Engineer: A lysine on a loop of our target, a bacterial serine acetyltransferase, faces a pair of aspartates on the starting antibody Fv.

Target: MISKLLSLYYHRYSRKYLIELEPETRIGAGIHFPHNGPIVINPKTKIGENCIIHPCVLLGGDRKTGAPVIGNNVFIGHGCKLIGKVVIGDYVFIAPGAIVTKDVYSDYIIGAGINNIIRTTGGRQEVERYSIKL

Starting Fv: VH: QVQLKESGPGLVAPSQSLSITCTVSGLSLSDASVNWVRQPPGKGLEWLGMIWRDGNTLYNSTLKSRLSISKDNSKSQIFLKMNSLQTIDDARYYCVRDKRIGLYFEYWGQGTLVTVSA VL: QAVVTQESALTTSPGETVTLTCRSSTGAVTNSHFANWVQEKPDHLFTGLIGATDDRLPGVPARFSGSLIGDKAALTITGAQTEDEAIYFCALRYGEENVFGGGTKLTVL

A model of the two together, with the target as the first chain:
Amino acid sequence: MISKLLSLYYHRYSRKYLIELEPETRIGAGIHFPHNGPIVINPKTKIGENCIIHPCVLLGGDRKTGAPVIGNNVFIGHGCKLIGKVVIGDYVFIAPGAIVTKDVYSDYIIGAGINNIIRTTGGRQEVERYSIKL
Amino acid sequence: QVQLKESGPGLVAPSQSLSITCTVSGLSLSDASVNWVRQPPGKGLEWLGMIWRDGNTLYNSTLKSRLSISKDNSKSQIFLKMNSLQTIDDARYYCVRDKRIGLYFEYWGQGTLVTVSA
Amino acid sequence: QAVVTQESALTTSPGETVTLTCRSSTGAVTNSHFANWVQEKPDHLFTGLIGATDDRLPGVPARFSGSLIGDKAALTITGAQTEDEAIYFCALRYGEENVFGGGTKLTVL
Repeated sequence: MISKLLSLYYHRYSRKYLIELEPETRIGAGIHFPHNGPIVINPKTKIGENCIIHPCVLLGGDRKTGAPVIGNNVFIGHGCKLIGKVVIGDYVFIAPGAIVTKDVYSDYIIGAGINNIIRTTGGRQEVERYSIKL
Repeated sequence: QVQLKESGPGLVAPSQSLSITCTVSGLSLSDASVNWVRQPPGKGLEWLGMIWRDGNTLYNSTLKSRLSISKDNSKSQIFLKMNSLQTIDDARYYCVRDKRIGLYFEYWGQGTLVTVSA
Repeated sequence: QAVVTQESALTTSPGETVTLTCRSSTGAVTNSHFANWVQEKPDHLFTGLIGATDDRLPGVPARFSGSLIGDKAALTITGAQTEDEAIYFCALRYGEENVFGGGTKLTVL
């Protein structure tokens, strides 16, 4: 019964957020927006599968370098700003308040502040704590 | 200038193990992610796996039980080991540098031919 | 495991525009598949052309472009040249794994 309720919640949020995005933006399957709120995504952004994006997030482009390229299973915390053509690996955990302007390898944990690498491993475990099981 | 060169045994008997070394020049391996890809004779490409700059590895799930990828940063070398070879493993084996974290197949080595026969 | 399908062969002429396609057995190809295009020339010479759907790699001529067309990834050569005669492979990412297509032999006559 709990998994059925979570599935309905996930489906509702997924459809709501897909409707509100720019038409040209392509987002991987299984993206999860846990809360309603301002999320600004440059239409040239590429986002992989099963990402979790909290409110007050900016995925901002730069005319000179392009827009973010985000891998699979990335957690983007509240108030994060990813700016320019930054490449984010799989299973990256980006803590609330992070500003990211440089590439981040898979399994990294990024802390609040500018390009603040907390750990180079353990991102998968952190991201999986927030994943919705359907 | 980044260069990759594969070195392998050439001939391998069935059921034996394969070891291939990829030697990288023009780039520190602490800054590189590298894929392994093979091409059987007259056929397409098959991705085998990769090793990230921090040593973390990913494998083709159909081959994972037989594969091991490792590296030695001080020697600028990446190693592919494959166990229990059969004739279906005949191929030219390539190491491929990934400029970004698994999203680009940028620089290719020349490959090394491996033939499985008695 | 997913199957990636490409045309086995295509023929074009110098100066023409040709498009190669890359299809996934799992459904429509999207940016989350991060399509790559790789060129193979004689003597096993492989060169990366495109990554992440439409990112042209350094040193790749501007006549090569990547895109999504309908439910497929596509490599377009605008104004094909005789030296573009080669085999072209696409790769699609599924989770943490990459799967290559069977390759398209492009003939330029």

Analyst: That is Lys46. Numbering is sequential along each chain; antibody residues carry HC (heavy) or LC (light), and unlabelled ones are the target's. Every complex here is a model, and every outcome a prediction.

Engineer: HC Trp52 rests on Ser106, and HC Ile101 on Val87, Ile88, Gly89 and Tyr105. Does HC p.Trp52Gln + HC p.Ile101Ala enhance predicted affinity?

Analyst: Yes, predicted affinity rises, making this the incumbent. The glutamine hydrogen-bonds to Ser106's side chain and backbone, while the alanine keeps Val87 and Tyr105. Polar pairing may help, though neither substitution is tested alone.

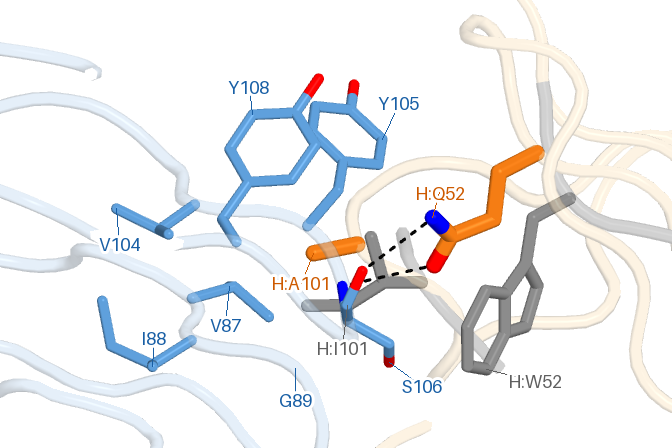
HC p.Trp52Gln + HC p.Ile101Ala near Val87, Tyr105 and Ser106, with old side chains gray, new ones orange and target residues blue. Throughout, dashed lines are the polar contacts of just the one model drawn; a bond that most other predictions lack is treated as absent in the text.

Engineer: HC Asp54 touches Tyr108 and Thr120; HC Ala101 touches Val87 and Tyr105. Does HC p.Asp54Glu + HC p.Ala101Thr leave modelled binding intact?

Analyst: Yes, essentially untouched in the model, so the incumbent stays. Glutamate hydrogen-bonds to Tyr108 and threonine reaches Gly89, but lost backbone bonds to Ser106 and Thr120 may offset that.

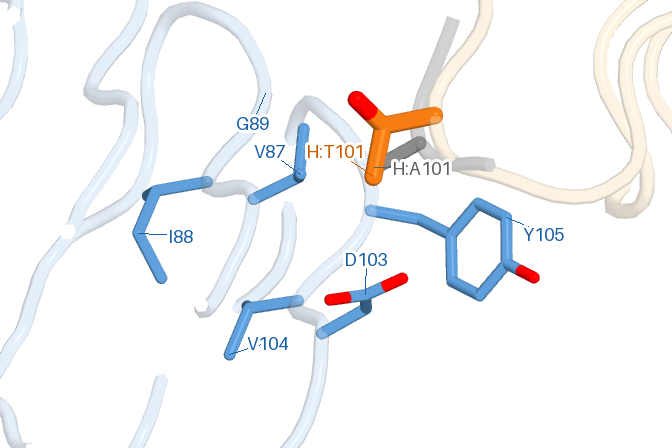
HC p.Ala101Thr beside Val87, Gly89 and Tyr105.

Engineer: LC Asp54 forms a salt bridge with Lys46. Would LC p.Asp54Tyr be expected to raise or lower binding?

Analyst: It is predicted to lower it sharply. No reliable complex emerges. Tyrosine is bulky and neutral, so the lysine presumably misses its compact, charged partner.

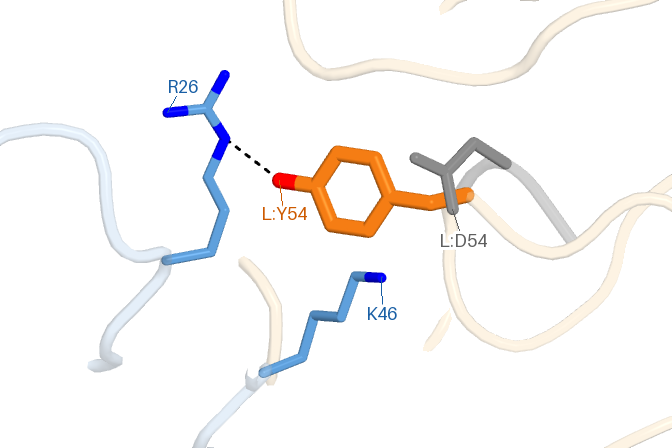
LC p.Asp54Tyr beside Arg26 and Lys46.

Engineer: HC Asn56 hydrogen-bonds to Thr120's backbone, and LC Ser32 lies against Gly48. Does HC p.Asn56Met + LC p.Ser32Asn enhance computed affinity?

Analyst: No, predicted affinity is greatly diminished, and the docking is uncertain. Asparagine may crowd the backbone at Gly48, but either substitution could be responsible.

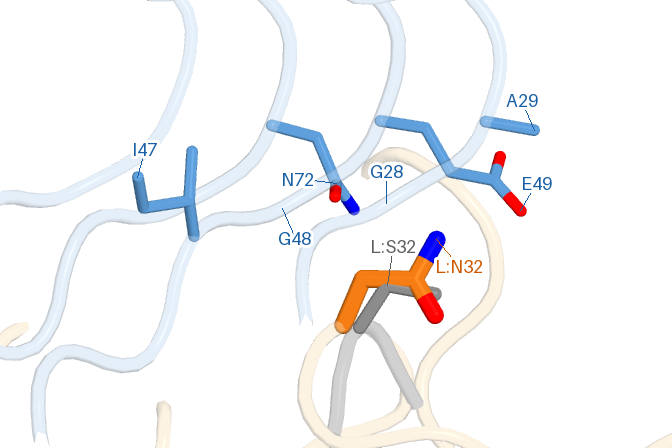
LC p.Ser32Asn near Gly48, overlaid on the earlier pose.

Engineer: HC Ala101 sits on Val87 and Tyr105; LC Gly95 makes a backbone hydrogen bond to Asn72. Is binding expected to survive HC p.Ala101Ile + LC p.Gly95Asn?

Analyst: It is predicted to suffer. Isoleucine finds no additional partners, and asparagine only grazes Asn72, Asp90 and Tyr91, without the bond. Either larger side chain might unseat its loop.

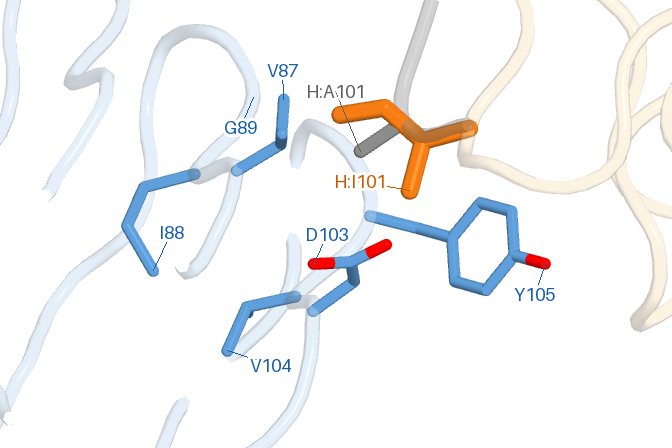
HC p.Ala101Ile beside Val87 and Tyr105.

Engineer: HC Asn56 bonds to Thr120, and HC Tyr104 leans on Val87. Which way would HC p.Asn56Ser + HC p.Tyr104Asp move predicted binding?

Analyst: Far down, most likely, with no dependable pose. A carboxylate beside hydrophobic Val87 could be costly, though the serine's share is unknown.

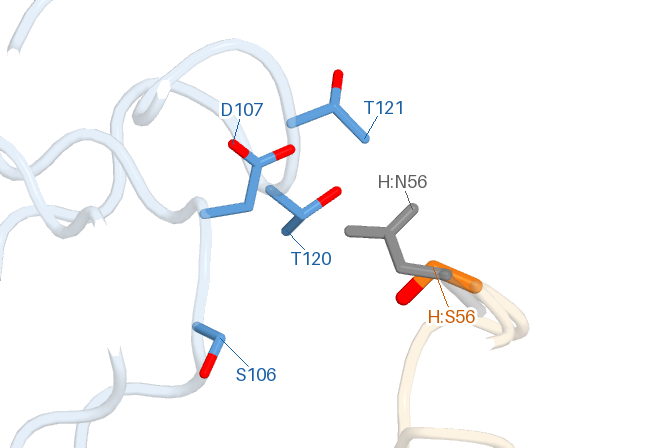
HC p.Asn56Ser near Ser106 and Thr120.

Engineer: LC Asp55 bridges Lys46 and Lys85. LC Glu96 bridges Arg124 and touches Asp90 and Tyr91. Does LC p.Asp55Ser + LC p.Glu96Tyr enhance predicted affinity?

Analyst: No, computed affinity falls steeply, and the model cannot place the Fv reliably. Removing the lysines' shared partner may be the cause, or tyrosine may fit poorly.

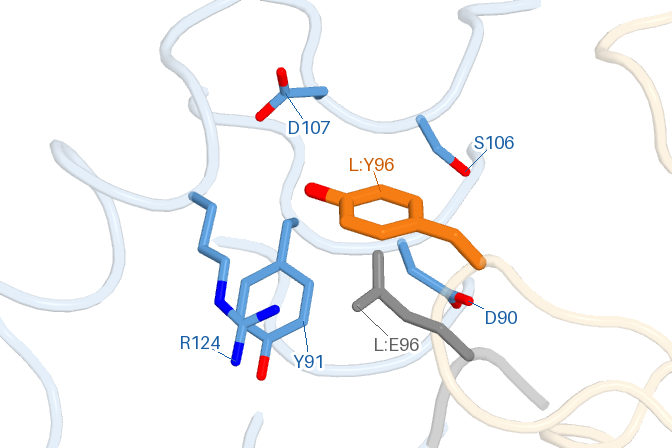
LC p.Glu96Tyr near Asp90, Tyr91 and Arg124.

Engineer: HC Arg53 contacts Tyr105, while LC Phe34 covers Gly48, Val69, Ile70 and Gly71. Does HC p.Arg53Phe + LC p.Phe34Leu leave modelled binding intact?

Analyst: No, it badly impairs predicted binding, leaving no trustworthy structure. Leucine may cover that glycine-rich surface less well than a flat ring, but the HC substitution could also contribute.

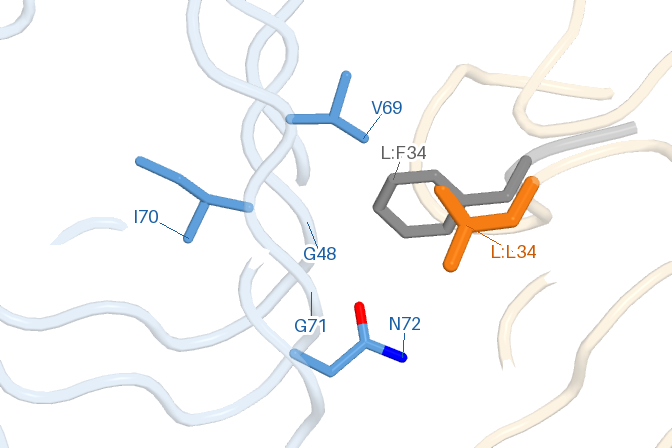
LC p.Phe34Leu against Gly48, Val69, Ile70 and Gly71.

Engineer: HC Arg100 bridges Asp103, bonds to Lys85's backbone and touches Val87; HC Ala101 rests on Val87 and Tyr105. Would HC p.Arg100Tyr + HC p.Ala101Leu be predicted to raise or lower binding?

Analyst: It is expected to lower it greatly. Tyrosine merely brushes Asp103. Leucine adds Val104, but HC Gln52 loses some of its hold on Ser106, suggesting that the bulkier pair shifts the heavy chain.

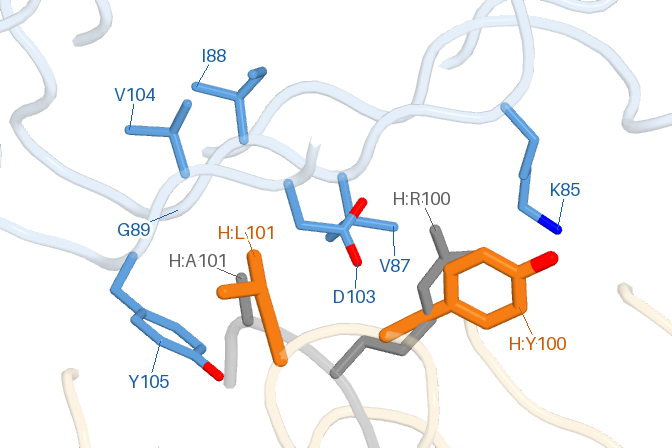
HC p.Arg100Tyr + HC p.Ala101Leu near Val87, Asp103 and Tyr105.

Engineer: HC Leu103 touches Val87, and LC Phe34 spans Gly48 and Val69 through Gly71. Does HC p.Leu103Asp + LC p.Phe34Pro enhance computed affinity?

Analyst: No, modelled affinity is much diminished, without a convincing pose. Both substitutions plausibly strip nonpolar cover from the same patch.

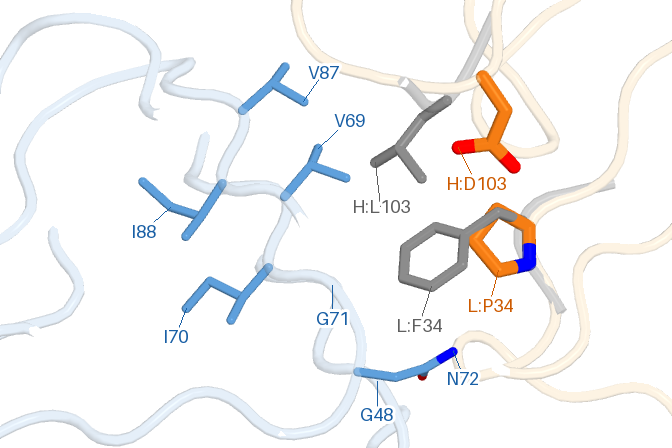
HC p.Leu103Asp + LC p.Phe34Pro near Val69, Gly71 and Val87, overlaid on the earlier pose.

Engineer: HC Leu103 rests on Val87; LC Glu96 pairs with Arg124 but lies near Asp90. Does HC p.Leu103Phe + LC p.Glu96Gln leave modelled binding intact?

Analyst: Yes, and the predicted improvement is large, so this becomes the incumbent. Phenylalanine extends across Gly71, Val87 and Gly89. Glutamine gives up the salt bridge but keeps Asp90 and Tyr91. Broader packing and relieved repulsion from Asp90 may both contribute.

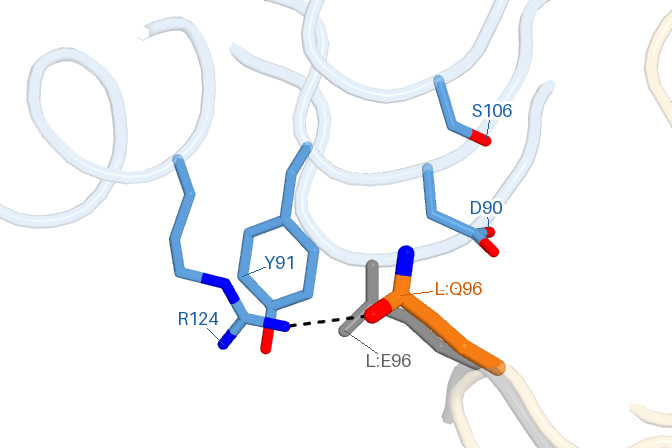
LC p.Glu96Gln near Asp90, Tyr91 and Arg124.

Engineer: HC Arg53 touches Tyr105, and LC Gly95 bonds to Asn72. Would HC p.Arg53Val + LC p.Gly95Asp be expected to raise or lower binding?

Analyst: Neither; predicted binding holds level, and the incumbent remains. Valine still meets Tyr105, suggesting that this contact needs no charge. Aspartate skims Tyr91 and Arg124, while LC Ser32 takes over bonding to Asn72.

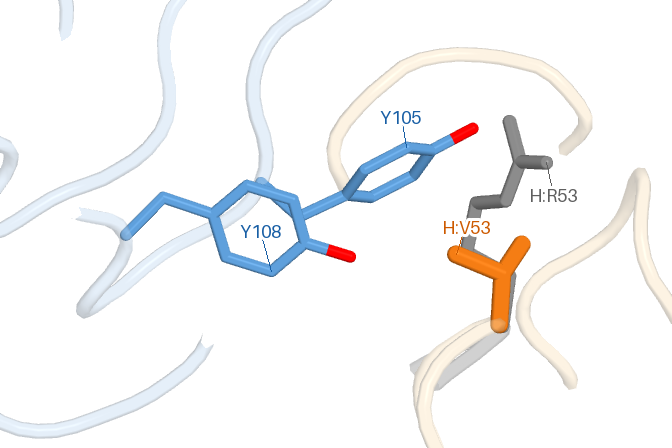
HC p.Arg53Val beside Tyr105 and Tyr108.

Engineer: HC Arg100 engages Lys85, Val87 and Asp103; HC Phe103 covers Gly71, Val87 and Gly89. Does HC p.Arg100Met + HC p.Phe103Met enhance predicted affinity?

Analyst: No, computed affinity is comparable, and neither is kept. HC Met100 lies on Val87, Gly89 and Tyr105, while HC Met103 makes only glancing contacts. HC Lys99 now bridges Asp103, perhaps compensating for the arginine.

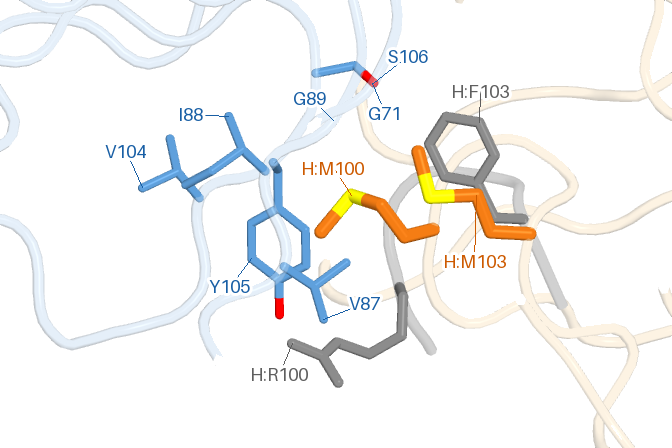
HC p.Arg100Met + HC p.Phe103Met near Val87, Gly89 and Tyr105, with the earlier binder overlaid on the new pose.

Engineer: HC Asn56 has its hydrogen bond to Thr120's backbone. Does HC p.Asn56Tyr leave modelled binding intact?

Analyst: Yes, and it improves predicted binding, giving a new incumbent. The ring settles on Ser106 and Asp107, and HC Phe103 also reaches Val69. That packing apparently outweighs the lost bond.

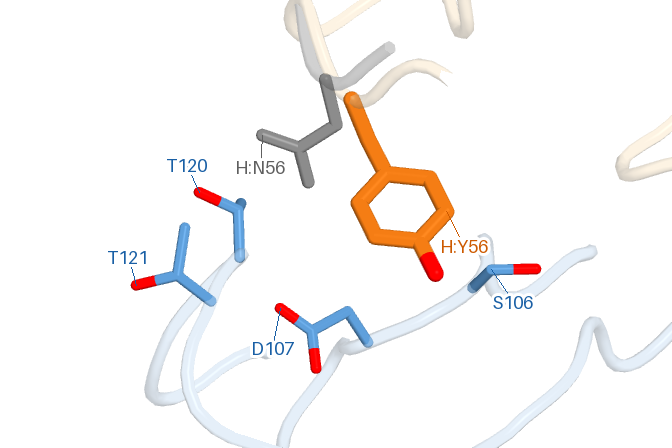
HC p.Asn56Tyr near Ser106, Asp107 and Thr120.

Engineer: LC Gly95 still bonds to Asn72. Would LC p.Gly95Asp alone be expected to raise or lower binding?

Analyst: It is predicted to lower it. The backbone bond survives, but HC Phe103 loses Val69. The contacts don't clearly explain the drop, and the earlier variant with this aspartate holds level, so context probably matters.

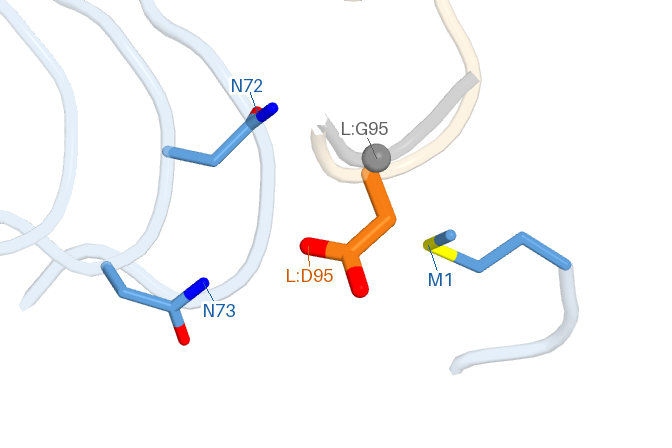
LC p.Gly95Asp beside Asn72 and Asn73.

Engineer: LC Asn31 touches Arg26 and Lys46. With LC Gly95 at Asn72 replaced too, does LC p.Asn31Ile + LC p.Gly95Asp enhance computed affinity?

Analyst: No, predicted affinity is comparable, so the incumbent stands. Isoleucine adds Ile27, and LC Ser32 bonds to Asn72 in place of the aspartate. Since the aspartate alone is unfavorable here, the isoleucine seems to offset it.

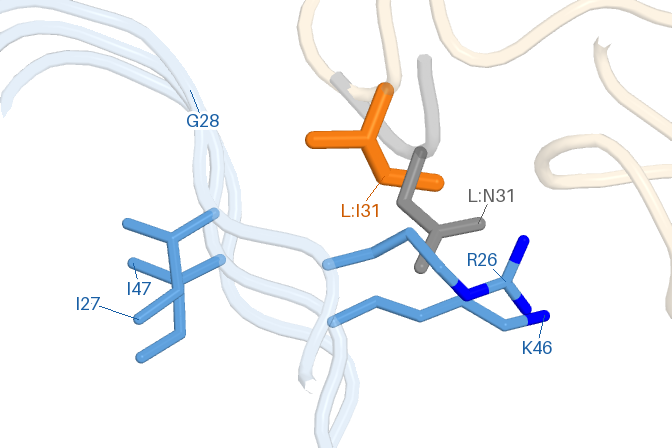
LC p.Asn31Ile beside Arg26, Ile27 and Lys46.

Engineer: HC Gln52 touches Tyr105 and hydrogen-bonds to Ser106; HC Tyr104 grazes Val69, Lys85 and Val87. Does HC p.Gln52Leu + HC p.Tyr104Asp leave modelled binding intact?

Analyst: No, predicted binding is severely impaired, and the pose is unresolved. Leucine's side chain cannot hydrogen-bond, but both variants with HC Asp104 fare badly, so the blame stays open.

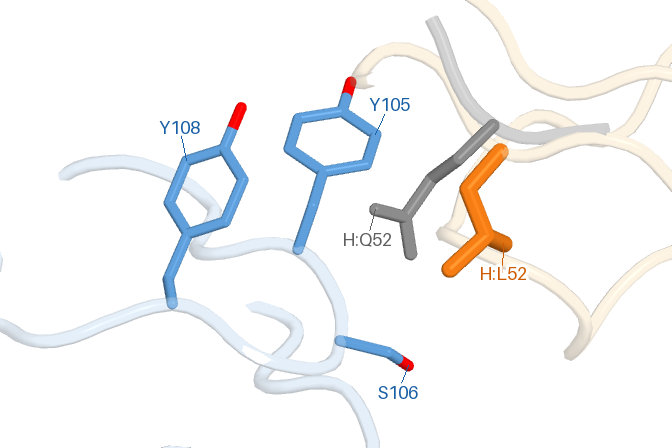
HC p.Gln52Leu near Tyr105 and Ser106, overlaid on the earlier pose.

Engineer: Which design comes out best overall?

Analyst: HC p.Trp52Gln + HC p.Asn56Tyr + HC p.Ile101Ala + HC p.Leu103Phe + LC p.Glu96Gln. It is predicted to bind far better than the start, with a confidently modelled interface.

Its sequence: VH: QVQLKESGPGLVAPSQSLSITCTVSGLSLSDASVNWVRQPPGKGLEWLGMIQRDGYTLYNSTLKSRLSISKDNSKSQIFLKMNSLQTIDDARYYCVRDKRAGFYFEYWGQGTLVTVSA VL: QAVVTQESALTTSPGETVTLTCRSSTGAVTNSHFANWVQEKPDHLFTGLIGATDDRLPGVPARFSGSLIGDKAALTITGAQTEDEAIYFCALRYGQENVFGGGTKLTVL

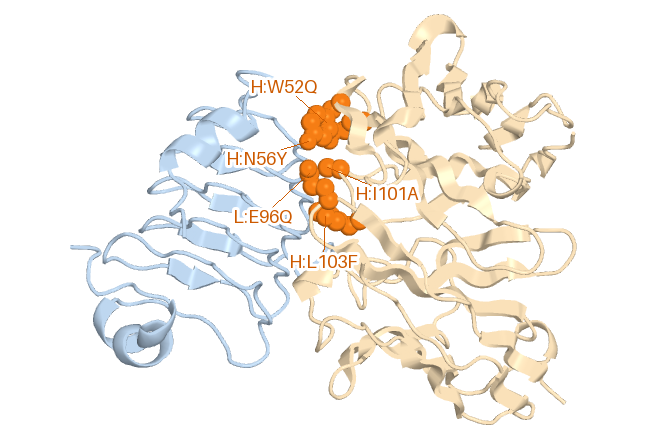
The whole final complex, target pale blue and binder pale orange, with side chains that differ from the start as orange spheres.

Engineer: What does this target want from a binder?

Analyst: The predictions favor aspartates at LC 54 and LC 55 for Lys46 and Lys85, and phenylalanines at LC 34 and HC 103 over the surface from Gly48 and Val69 to Val87. Around Ser106 they favor glutamine at HC 52 and tyrosine at HC 56. Asp90 suits LC Arg93 and a neutral LC Gln96, while Asp103 keeps a basic partner in the better designs. Small residues serve well at HC 101, LC 32 and LC 95.

They disfavor removing the lysines' acidic partners, putting aspartate near Val87, or giving up the LC Phe34 ring. Most of this rests on paired substitutions; only the preferences at LC 54, LC 95 and HC 56 come from single ones.